# Interface mutations in a minibinder against TusB

## The starting design

The starting design is an 89-residue helical minibinder that lays its first and third helices against the sulfurtransferase complex subunit TusB from Vibrionaceae. All structures and effects on binding described here are computed predictions, not laboratory measurements.

Target sequence: MLHTLHSSPFNGAAFTNCLRYAQPQSDILLLEDGVIAAIKNSVWQQQIKNTGLKIYALKEDLEARGLLEQVAKNIKVIDIKGFISLTERHDKQLKW

Starting binder sequence: SNMTPEEKEKAKILLNGLAKTMKTLWRYLKKMAKKKPNNGGPMRMLKGIMKDIKMFKKAVKNYDRDQKLIKKLHKKIIRMLYKLLDEIN

Structure prediction before any mutation:
Amino acid sequence: MLHTLHSSPFNGAAFTNCLRYAQPQSDILLLEDGVIAAIKNSVWQQQIKNTGLKIYALKEDLEARGLLEQVAKNIKVIDIKGFISLTERHDKQLKW
Amino acid sequence: SNMTPEEKEKAKILLNGLAKTMKTLWRYLKKMAKKKPNNGGPMRMLKGIMKDIKMFKKAVKNYDRDQKLIKKLHKKIIRMLYKLLDEIN
């Protein structure tokens, strides 16, 4: 399953709930304000590391927010083509 | 001519996935296509993709198409998305 996180981790429980719900073979993509969770040295990075899940962040949304240089090393930055490729690897998507 | 229950379920999963993909993507693609000074081609490609998605929705909703047509439309839409990105990147 591909999970897409669109909301800021500051604004609610969507990030935490997604990490709890996601199964081991899931991919998680951070989009829009959700890319804030990708920032290095943040409390959200410790939660991500504890899960072992693959976390992606959209380059276009990171750039729009001036965050591209602040992304944690364990986050895979992908562009729109990378997003399409993720959607081809998963038959189901869940928006958070 | 008639899809089995399993084939109908697979077609619905493909439609739901494509619909979610396009709901996420349309704003990014539209913005990228409009940034080009001479953007007639990219905007025409985007409109063609949206038309093909409408055809795909009708085919799945009405259950009046064989599985070959549904698969062909899905593959065409994905191919055209990549082709559009090649034109506007």

On binder helix 1, Ile13, Gly17 and Lys20 meet target residues Asp91 to Gln93. Thr21, Thr24 and Leu25 cover a largely nonpolar target patch formed by Ile80, Phe83, Ile84 and Thr87, and Tyr28 reaches target Leu58 and Asp61. On binder helix 3, Ile78, Tyr82, Leu85 and Asp86 follow the target helix from Ile80 to Glu88. Each mutant is made from and compared with the reference, the best design so far, which is initially the starting design.

## Helix 3 and the adjoining face of helix 1

Mutating binder Tyr82 to Phe leaves predicted affinity about as it is. The tyrosine rests against target Lys81, Ile84 and Glu88 and forms hydrogen bonds with Glu88 and the backbone of Ser85. Phenylalanine loses both bonds but keeps the packing on Lys81 and Ile84, while binder His74 gains a hydrogen bond to Glu88. The hydroxyl appears dispensable, perhaps because the new bond compensates. The reference keeps Tyr82.

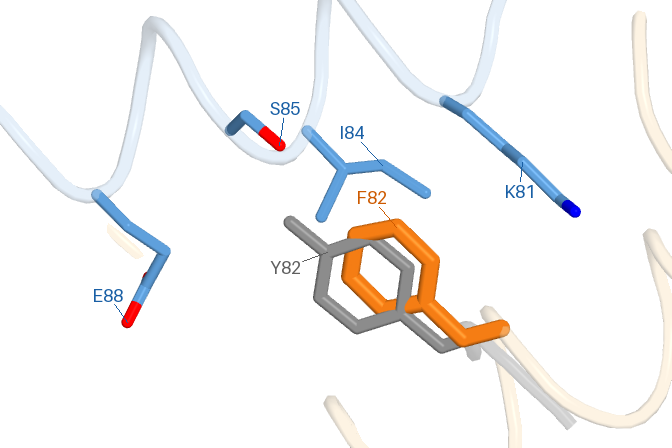
Binder Tyr82 to Phe, with the old side chain in gray, the new one in orange and target Lys81, Ile84, Ser85 and Glu88 in blue. These views use one predicted model apiece and draw its polar contacts as dashes; the text counts only contacts that most of the models share.

With Tyr82 to Asp, predicted binding falls sharply, and the binder can no longer be placed reliably on the target. Aspartate removes the ring that covers target Lys81 and Ile84 and would bring a negative charge near Glu88. Either change could contribute.

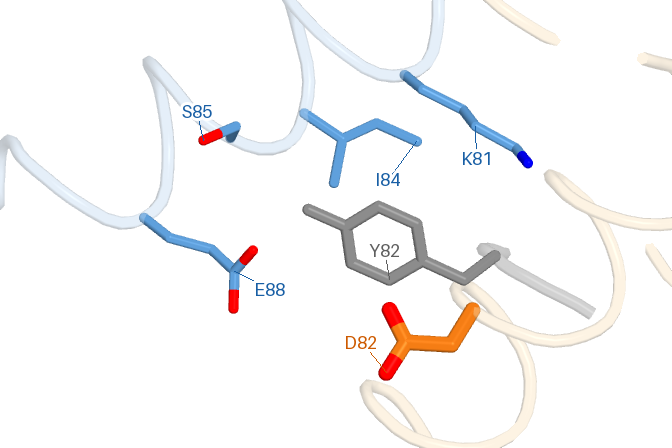
Tyr82 to Asp, overlaid on the reference pose, with target Lys81, Ile84, Ser85 and Glu88.

The Leu85 to Lys substitution in helix 3 greatly reduces modelled affinity. Leucine lies against target Ile80 and Lys81, whereas the mutant has no well-defined binding position. A positive charge is probably a poor match for both the nonpolar isoleucine and the like-charged lysine.

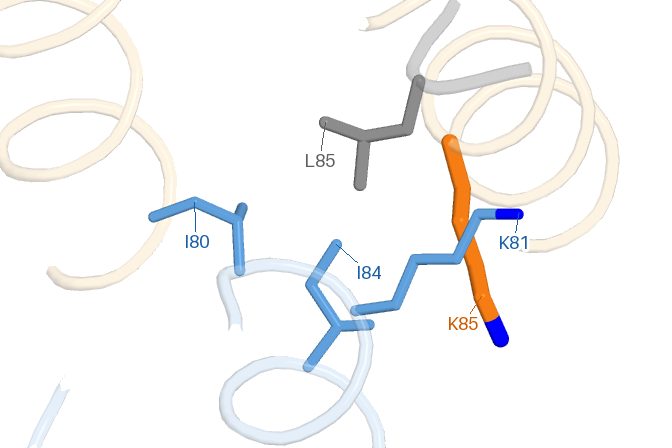
Leu85 to Lys, overlaid on the reference pose, with target Ile80, Lys81 and Ile84.

Changing binder Leu29 to Lys severely weakens predicted affinity. This helix 1 leucine makes no consistent target contact in the reference, so lost contacts do not explain why the mutant fails to dock convincingly. It lies near target Ile80 and may support the binder's fold or the nonpolar edge of the interface.

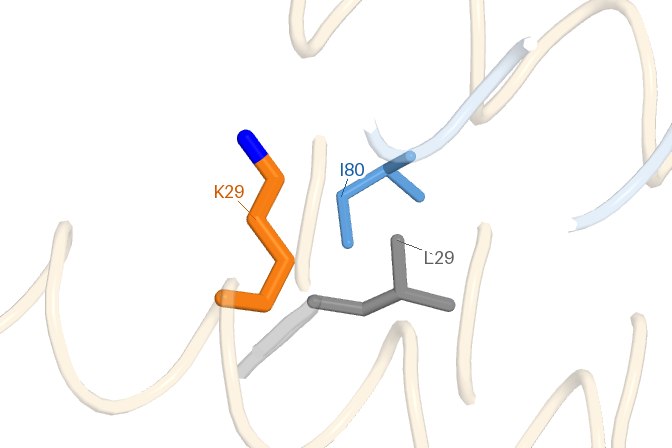
Leu29 to Lys, overlaid on the reference pose, with target Ile80.

When binder Glu87 is changed to Ala, computed binding stays about level. Neither side chain engages the target steadily, which suggests that the charge at this helix 3 position contributes little. The mutation is not carried forward.

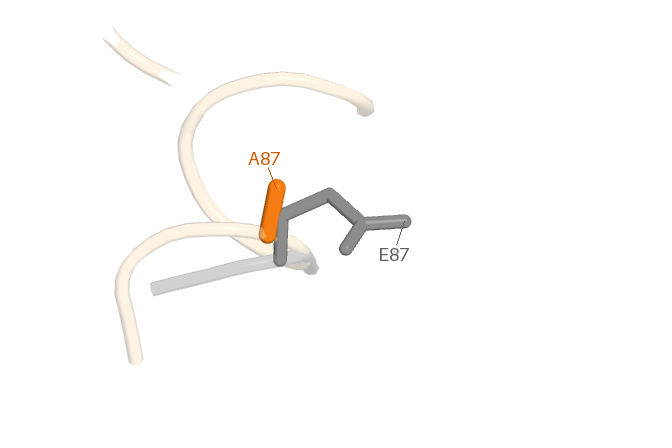
Binder Glu87 to Ala, with no target residue close enough to be drawn.

The binder substitution Leu29 to Val strongly reduces expected affinity and leaves the pose uncertain. There is again no steady contact to lose. Because valine is also nonpolar, charge alone cannot account for both results at this position. Leucine's length or its greater preference for helices may matter.

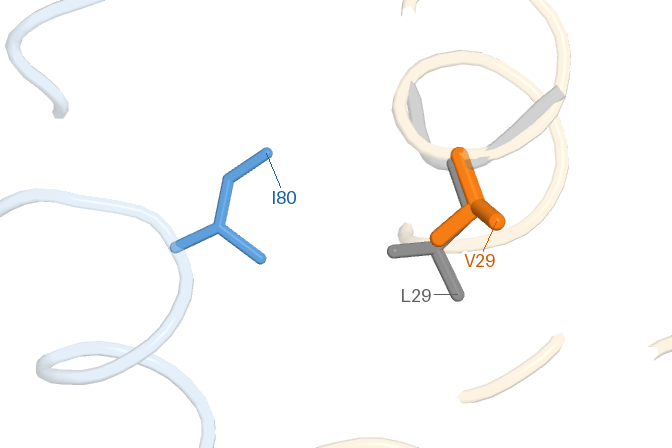
Leu29 to Val, shown with target Ile80.

Lengthening binder Asp86 to Glu weakens predicted affinity. Aspartate forms a salt bridge with target Lys81, while glutamate holds no lasting contact despite its identical charge. The extra methylene probably moves the carboxylate out of position or makes it more mobile.

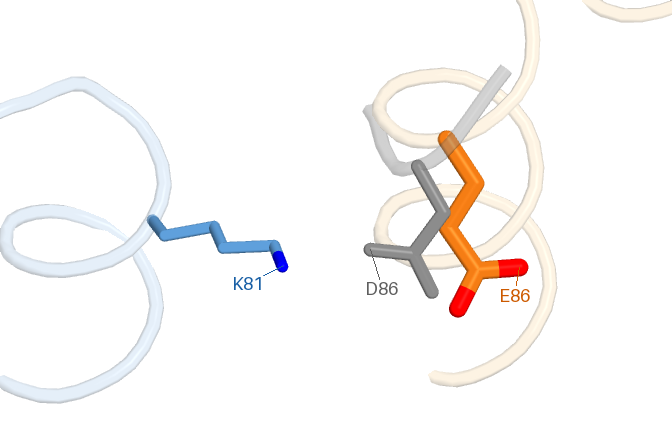
Asp86 to Glu, shown with target Lys81.

With binder Leu25 to Arg, modelled binding drops steeply. The leucine sits on target Ile80, Phe83 and Ile84, and no dependable pose emerges for the mutant. Burying a long, charged side chain among these hydrophobic residues would likely strip it of water without supplying a polar partner.

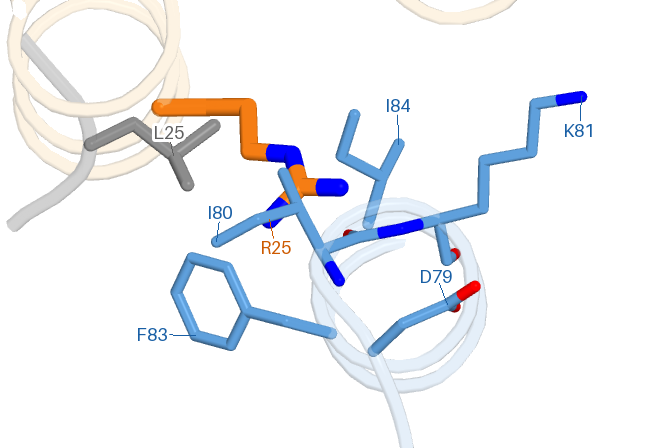
Leu25 to Arg, overlaid on the reference pose, with target Asp79, Ile80, Lys81, Phe83 and Ile84.

The Tyr82 to Leu substitution in helix 3 greatly reduces predicted affinity. Leucine gives up the tyrosine's hydrogen bonds and still touches target Lys81 and Ile84, just as phenylalanine does, so its own contacts do not explain the difference. The three replacements together suggest a need for the broad, flat surface of an aromatic ring.

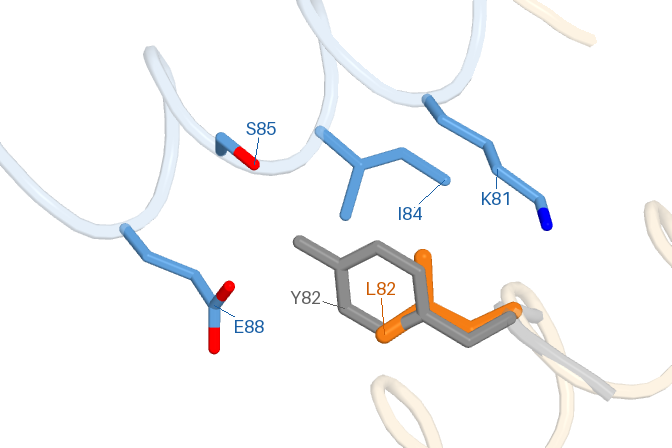
Tyr82 to Leu, shown with target Lys81, Ile84, Ser85 and Glu88.

Mutating binder Ile78 to Glu weakens computed affinity by a wide margin. Isoleucine leans on target Glu88, and the mutant lacks a credible docked arrangement. Repulsion between the two carboxylates is a likely cause, along with the loss of nonpolar packing.

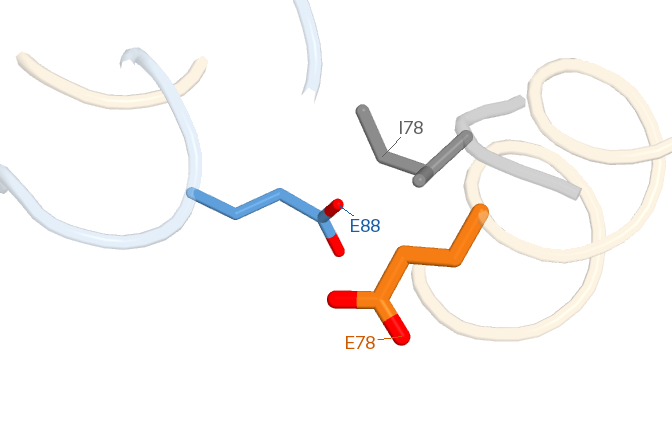
Ile78 to Glu, overlaid on the reference pose, with target Glu88.

## Helix 1 along the target's C-terminal strand

When binder Lys20 is changed to Met, predicted binding goes down. Lysine lies along target Gln93 and donates a hydrogen bond to its backbone. Methionine spreads across Gln93, Leu94 and Lys95 but loses that bond, and the wider contact apparently does not make up for it.

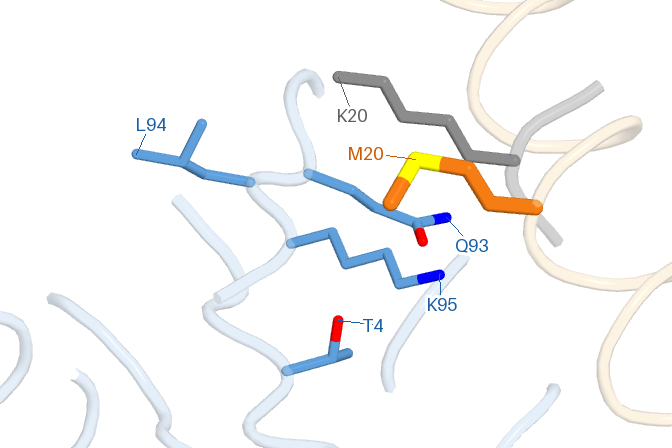
Lys20 to Met, shown with target Thr4, Gln93, Leu94 and Lys95.

The binder substitution Gly17 to Tyr sharply reduces modelled affinity. The glycine backbone forms a hydrogen bond with target Gln93, and the mutant cannot be positioned with confidence. Lacking a side chain, glycine probably allows a close approach that a bulky ring obstructs.

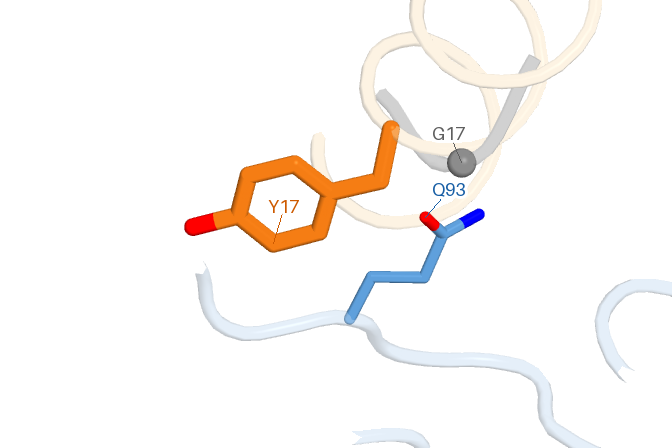
Gly17 to Tyr, overlaid on the reference pose, with target Gln93.

Changing Gly17 to Leu greatly weakens predicted affinity. Leucine makes contact with target Asp91, Lys92 and Gln93, but the backbone hydrogen bond to Gln93 disappears. Both replacements are consistent with limited room at this position, and added contacts evidently need not mean a better fit.

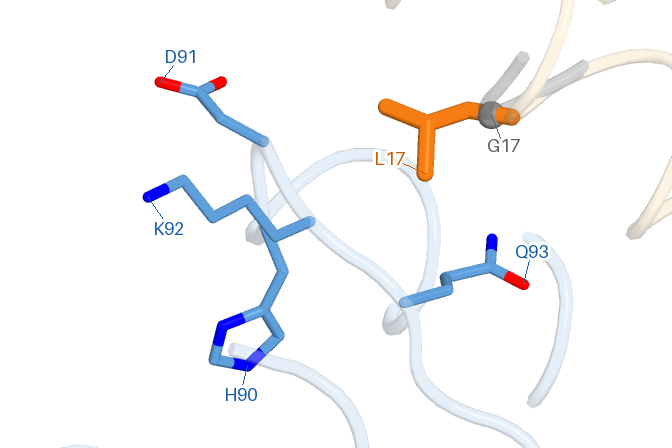
Gly17 to Leu, shown with target His90, Asp91, Lys92 and Gln93.

## Around target Ile80 and Lys81

With binder Leu85 to Asn, expected binding falls a long way, and no trustworthy pose remains. The small polar amide is a poor substitute for leucine's packing on target Ile80 and Lys81. Together with the lysine mutant, this points to a need for nonpolar surface here.

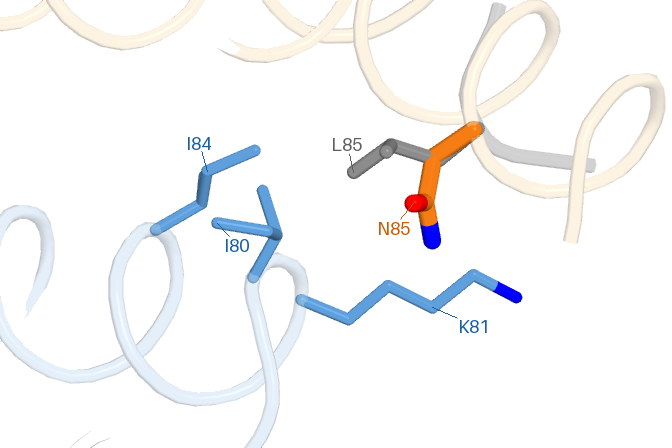
Leu85 to Asn, overlaid on the reference pose, with target Ile80, Lys81 and Ile84.

The Leu25 to Trp substitution in helix 1 strongly reduces predicted affinity and leaves the docking unresolved. Tryptophan is hydrophobic but probably too large for the space leucine fills against target Ile80, Phe83 and Ile84. Excess size may also be part of the problem with arginine.

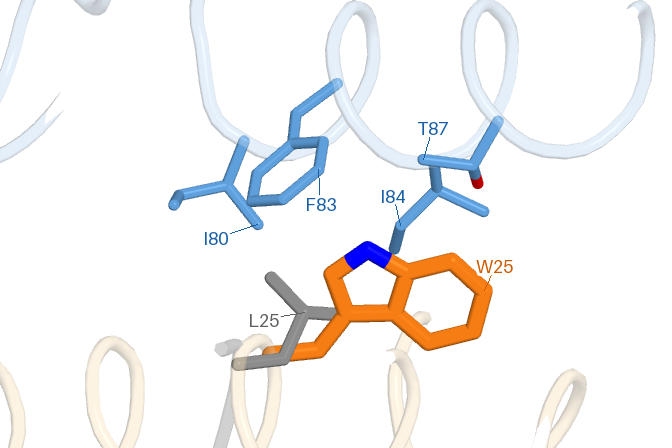
Leu25 to Trp, shown with target Ile80, Phe83, Ile84 and Thr87.

Mutating binder Asp86 to Trp severely weakens computed affinity, with no reliable placement on the target. Tryptophan cannot form the salt bridge to target Lys81. Glutamate loses the same bridge at a smaller cost, so the bulky ring probably adds a penalty of its own.

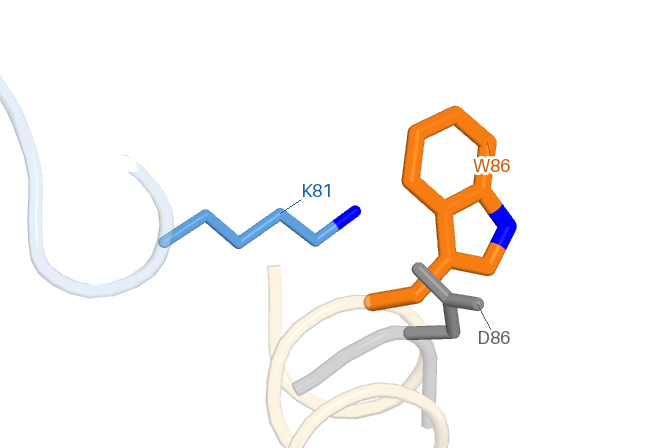
Asp86 to Trp, overlaid on the reference pose, with target Lys81.

## The C-terminal part of helix 1

When binder Lys35 is changed to Ala, predicted binding goes up. Neither residue has a persistent target contact, so the interface offers no direct explanation. Alanine may stabilize the helix or ease repulsion within this lysine-rich stretch. The mutant becomes the reference, and Ala35 is carried forward.

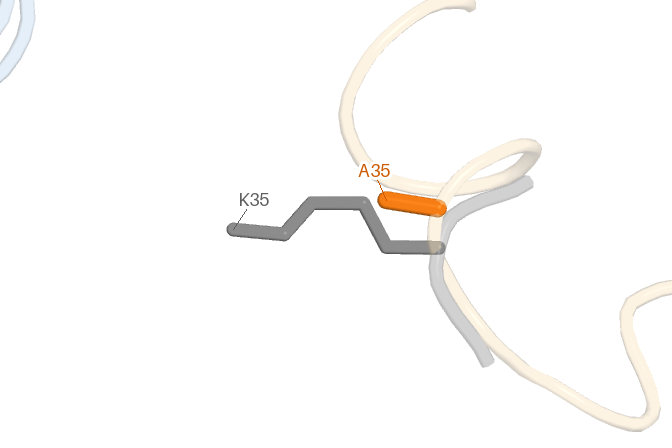
Binder Lys35 to Ala, with no target residue close enough to be drawn.

The binder substitution Tyr28 to Val greatly reduces modelled affinity relative to the new reference. Tyrosine fits against target Leu58, Asp61 and Ile80 and forms a hydrogen bond with Asp61, whereas valine only grazes Ile80. The binder also shifts, losing the contacts of Ile13 with target Asp91 and Lys92 and the bond from Gly17 to target Gln93. Valine seems too short for this site and offers Asp61 no polar partner.

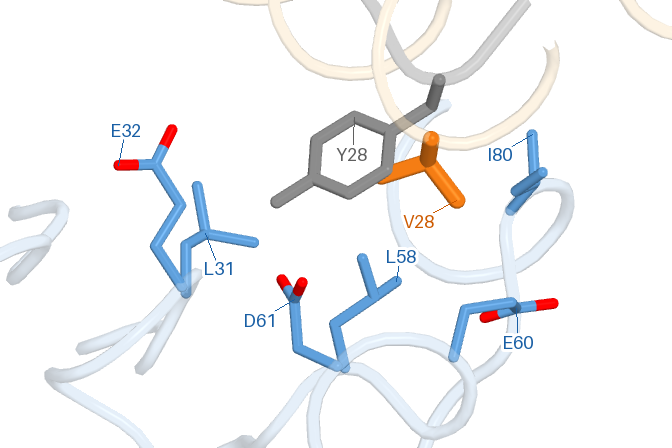
Tyr28 to Val, shown with target Leu31, Glu32, Leu58, Glu60, Asp61 and Ile80.

Changing Tyr28 to Lys greatly improves predicted affinity. Lysine lies against target Leu58, Ile80 and Phe83 and replaces the hydrogen bond to Asp61 with a salt bridge. Its long hydrocarbon stem and charged tip appear well matched to a nonpolar surface ending in an acid.

The binder shifts here too and gives up the same Ile13 and Gly17 contacts as the valine mutant. This time, however, binder Leu14 settles against target Met1 and Lys92 and forms a backbone-to-backbone hydrogen bond with Gln93, which may contribute to the gain. This mutant becomes the reference.

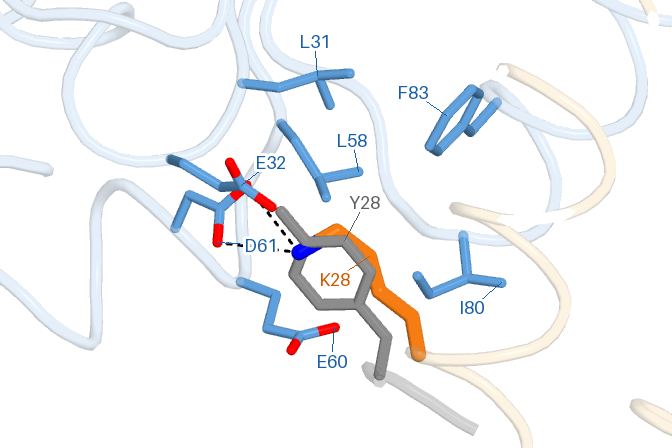
Tyr28 to Lys, shown with target Leu31, Glu32, Leu58, Glu60, Asp61, Ile80 and Phe83.

## The final complex

The best design carries Lys35 to Ala and Tyr28 to Lys. It is predicted to bind far better than the starting design, and its interface is modelled with confidence.

Final binder sequence: SNMTPEEKEKAKILLNGLAKTMKTLWRKLKKMAKAKPNNGGPMRMLKGIMKDIKMFKKAVKNYDRDQKLIKKLHKKIIRMLYKLLDEIN

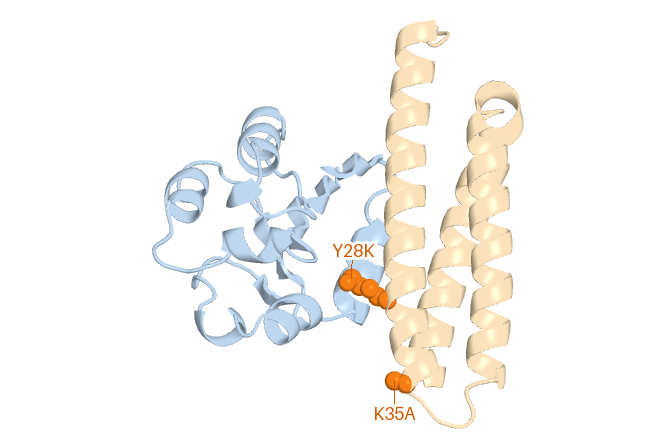
The whole final complex, with the target in pale blue, the binder in pale orange and the changed side chains, Lys28 and Ala35, as orange spheres.

## What the TusB surface favors

The predictions favor a closely fitted nonpolar cover for target Ile80, Phe83 and Ile84. In the final binder this comes from Thr21, Thr24, Leu25 and Leu29 on helix 1 and Ile78, Leu81, Tyr82 and Leu85 on helix 3. Among the residues tried, leucine is preferred at 25, 29 and 85, isoleucine at 78, and an aromatic ring at 82, with or without a hydroxyl.

Around this patch, the predictions favor a long, positively charged side chain at binder position 28 to pair with target Asp61. Binder Leu14 and Thr21 supply hydrogen bonds to target Gln93, and binder His74 bonds to the backbone of target Thr87. Away from the interface, alanine is preferred to lysine at 35.

The predictions disfavor charged or polar replacements in the nonpolar cover, an acid facing target Glu88, oversized residues at binder position 25 and valine at 28 or 29. In the starting pose they also favor keeping Gly17, Lys20 and Asp86, although the polar bonds these residues make there are absent from the final complex, so those preferences may depend on how the binder sits.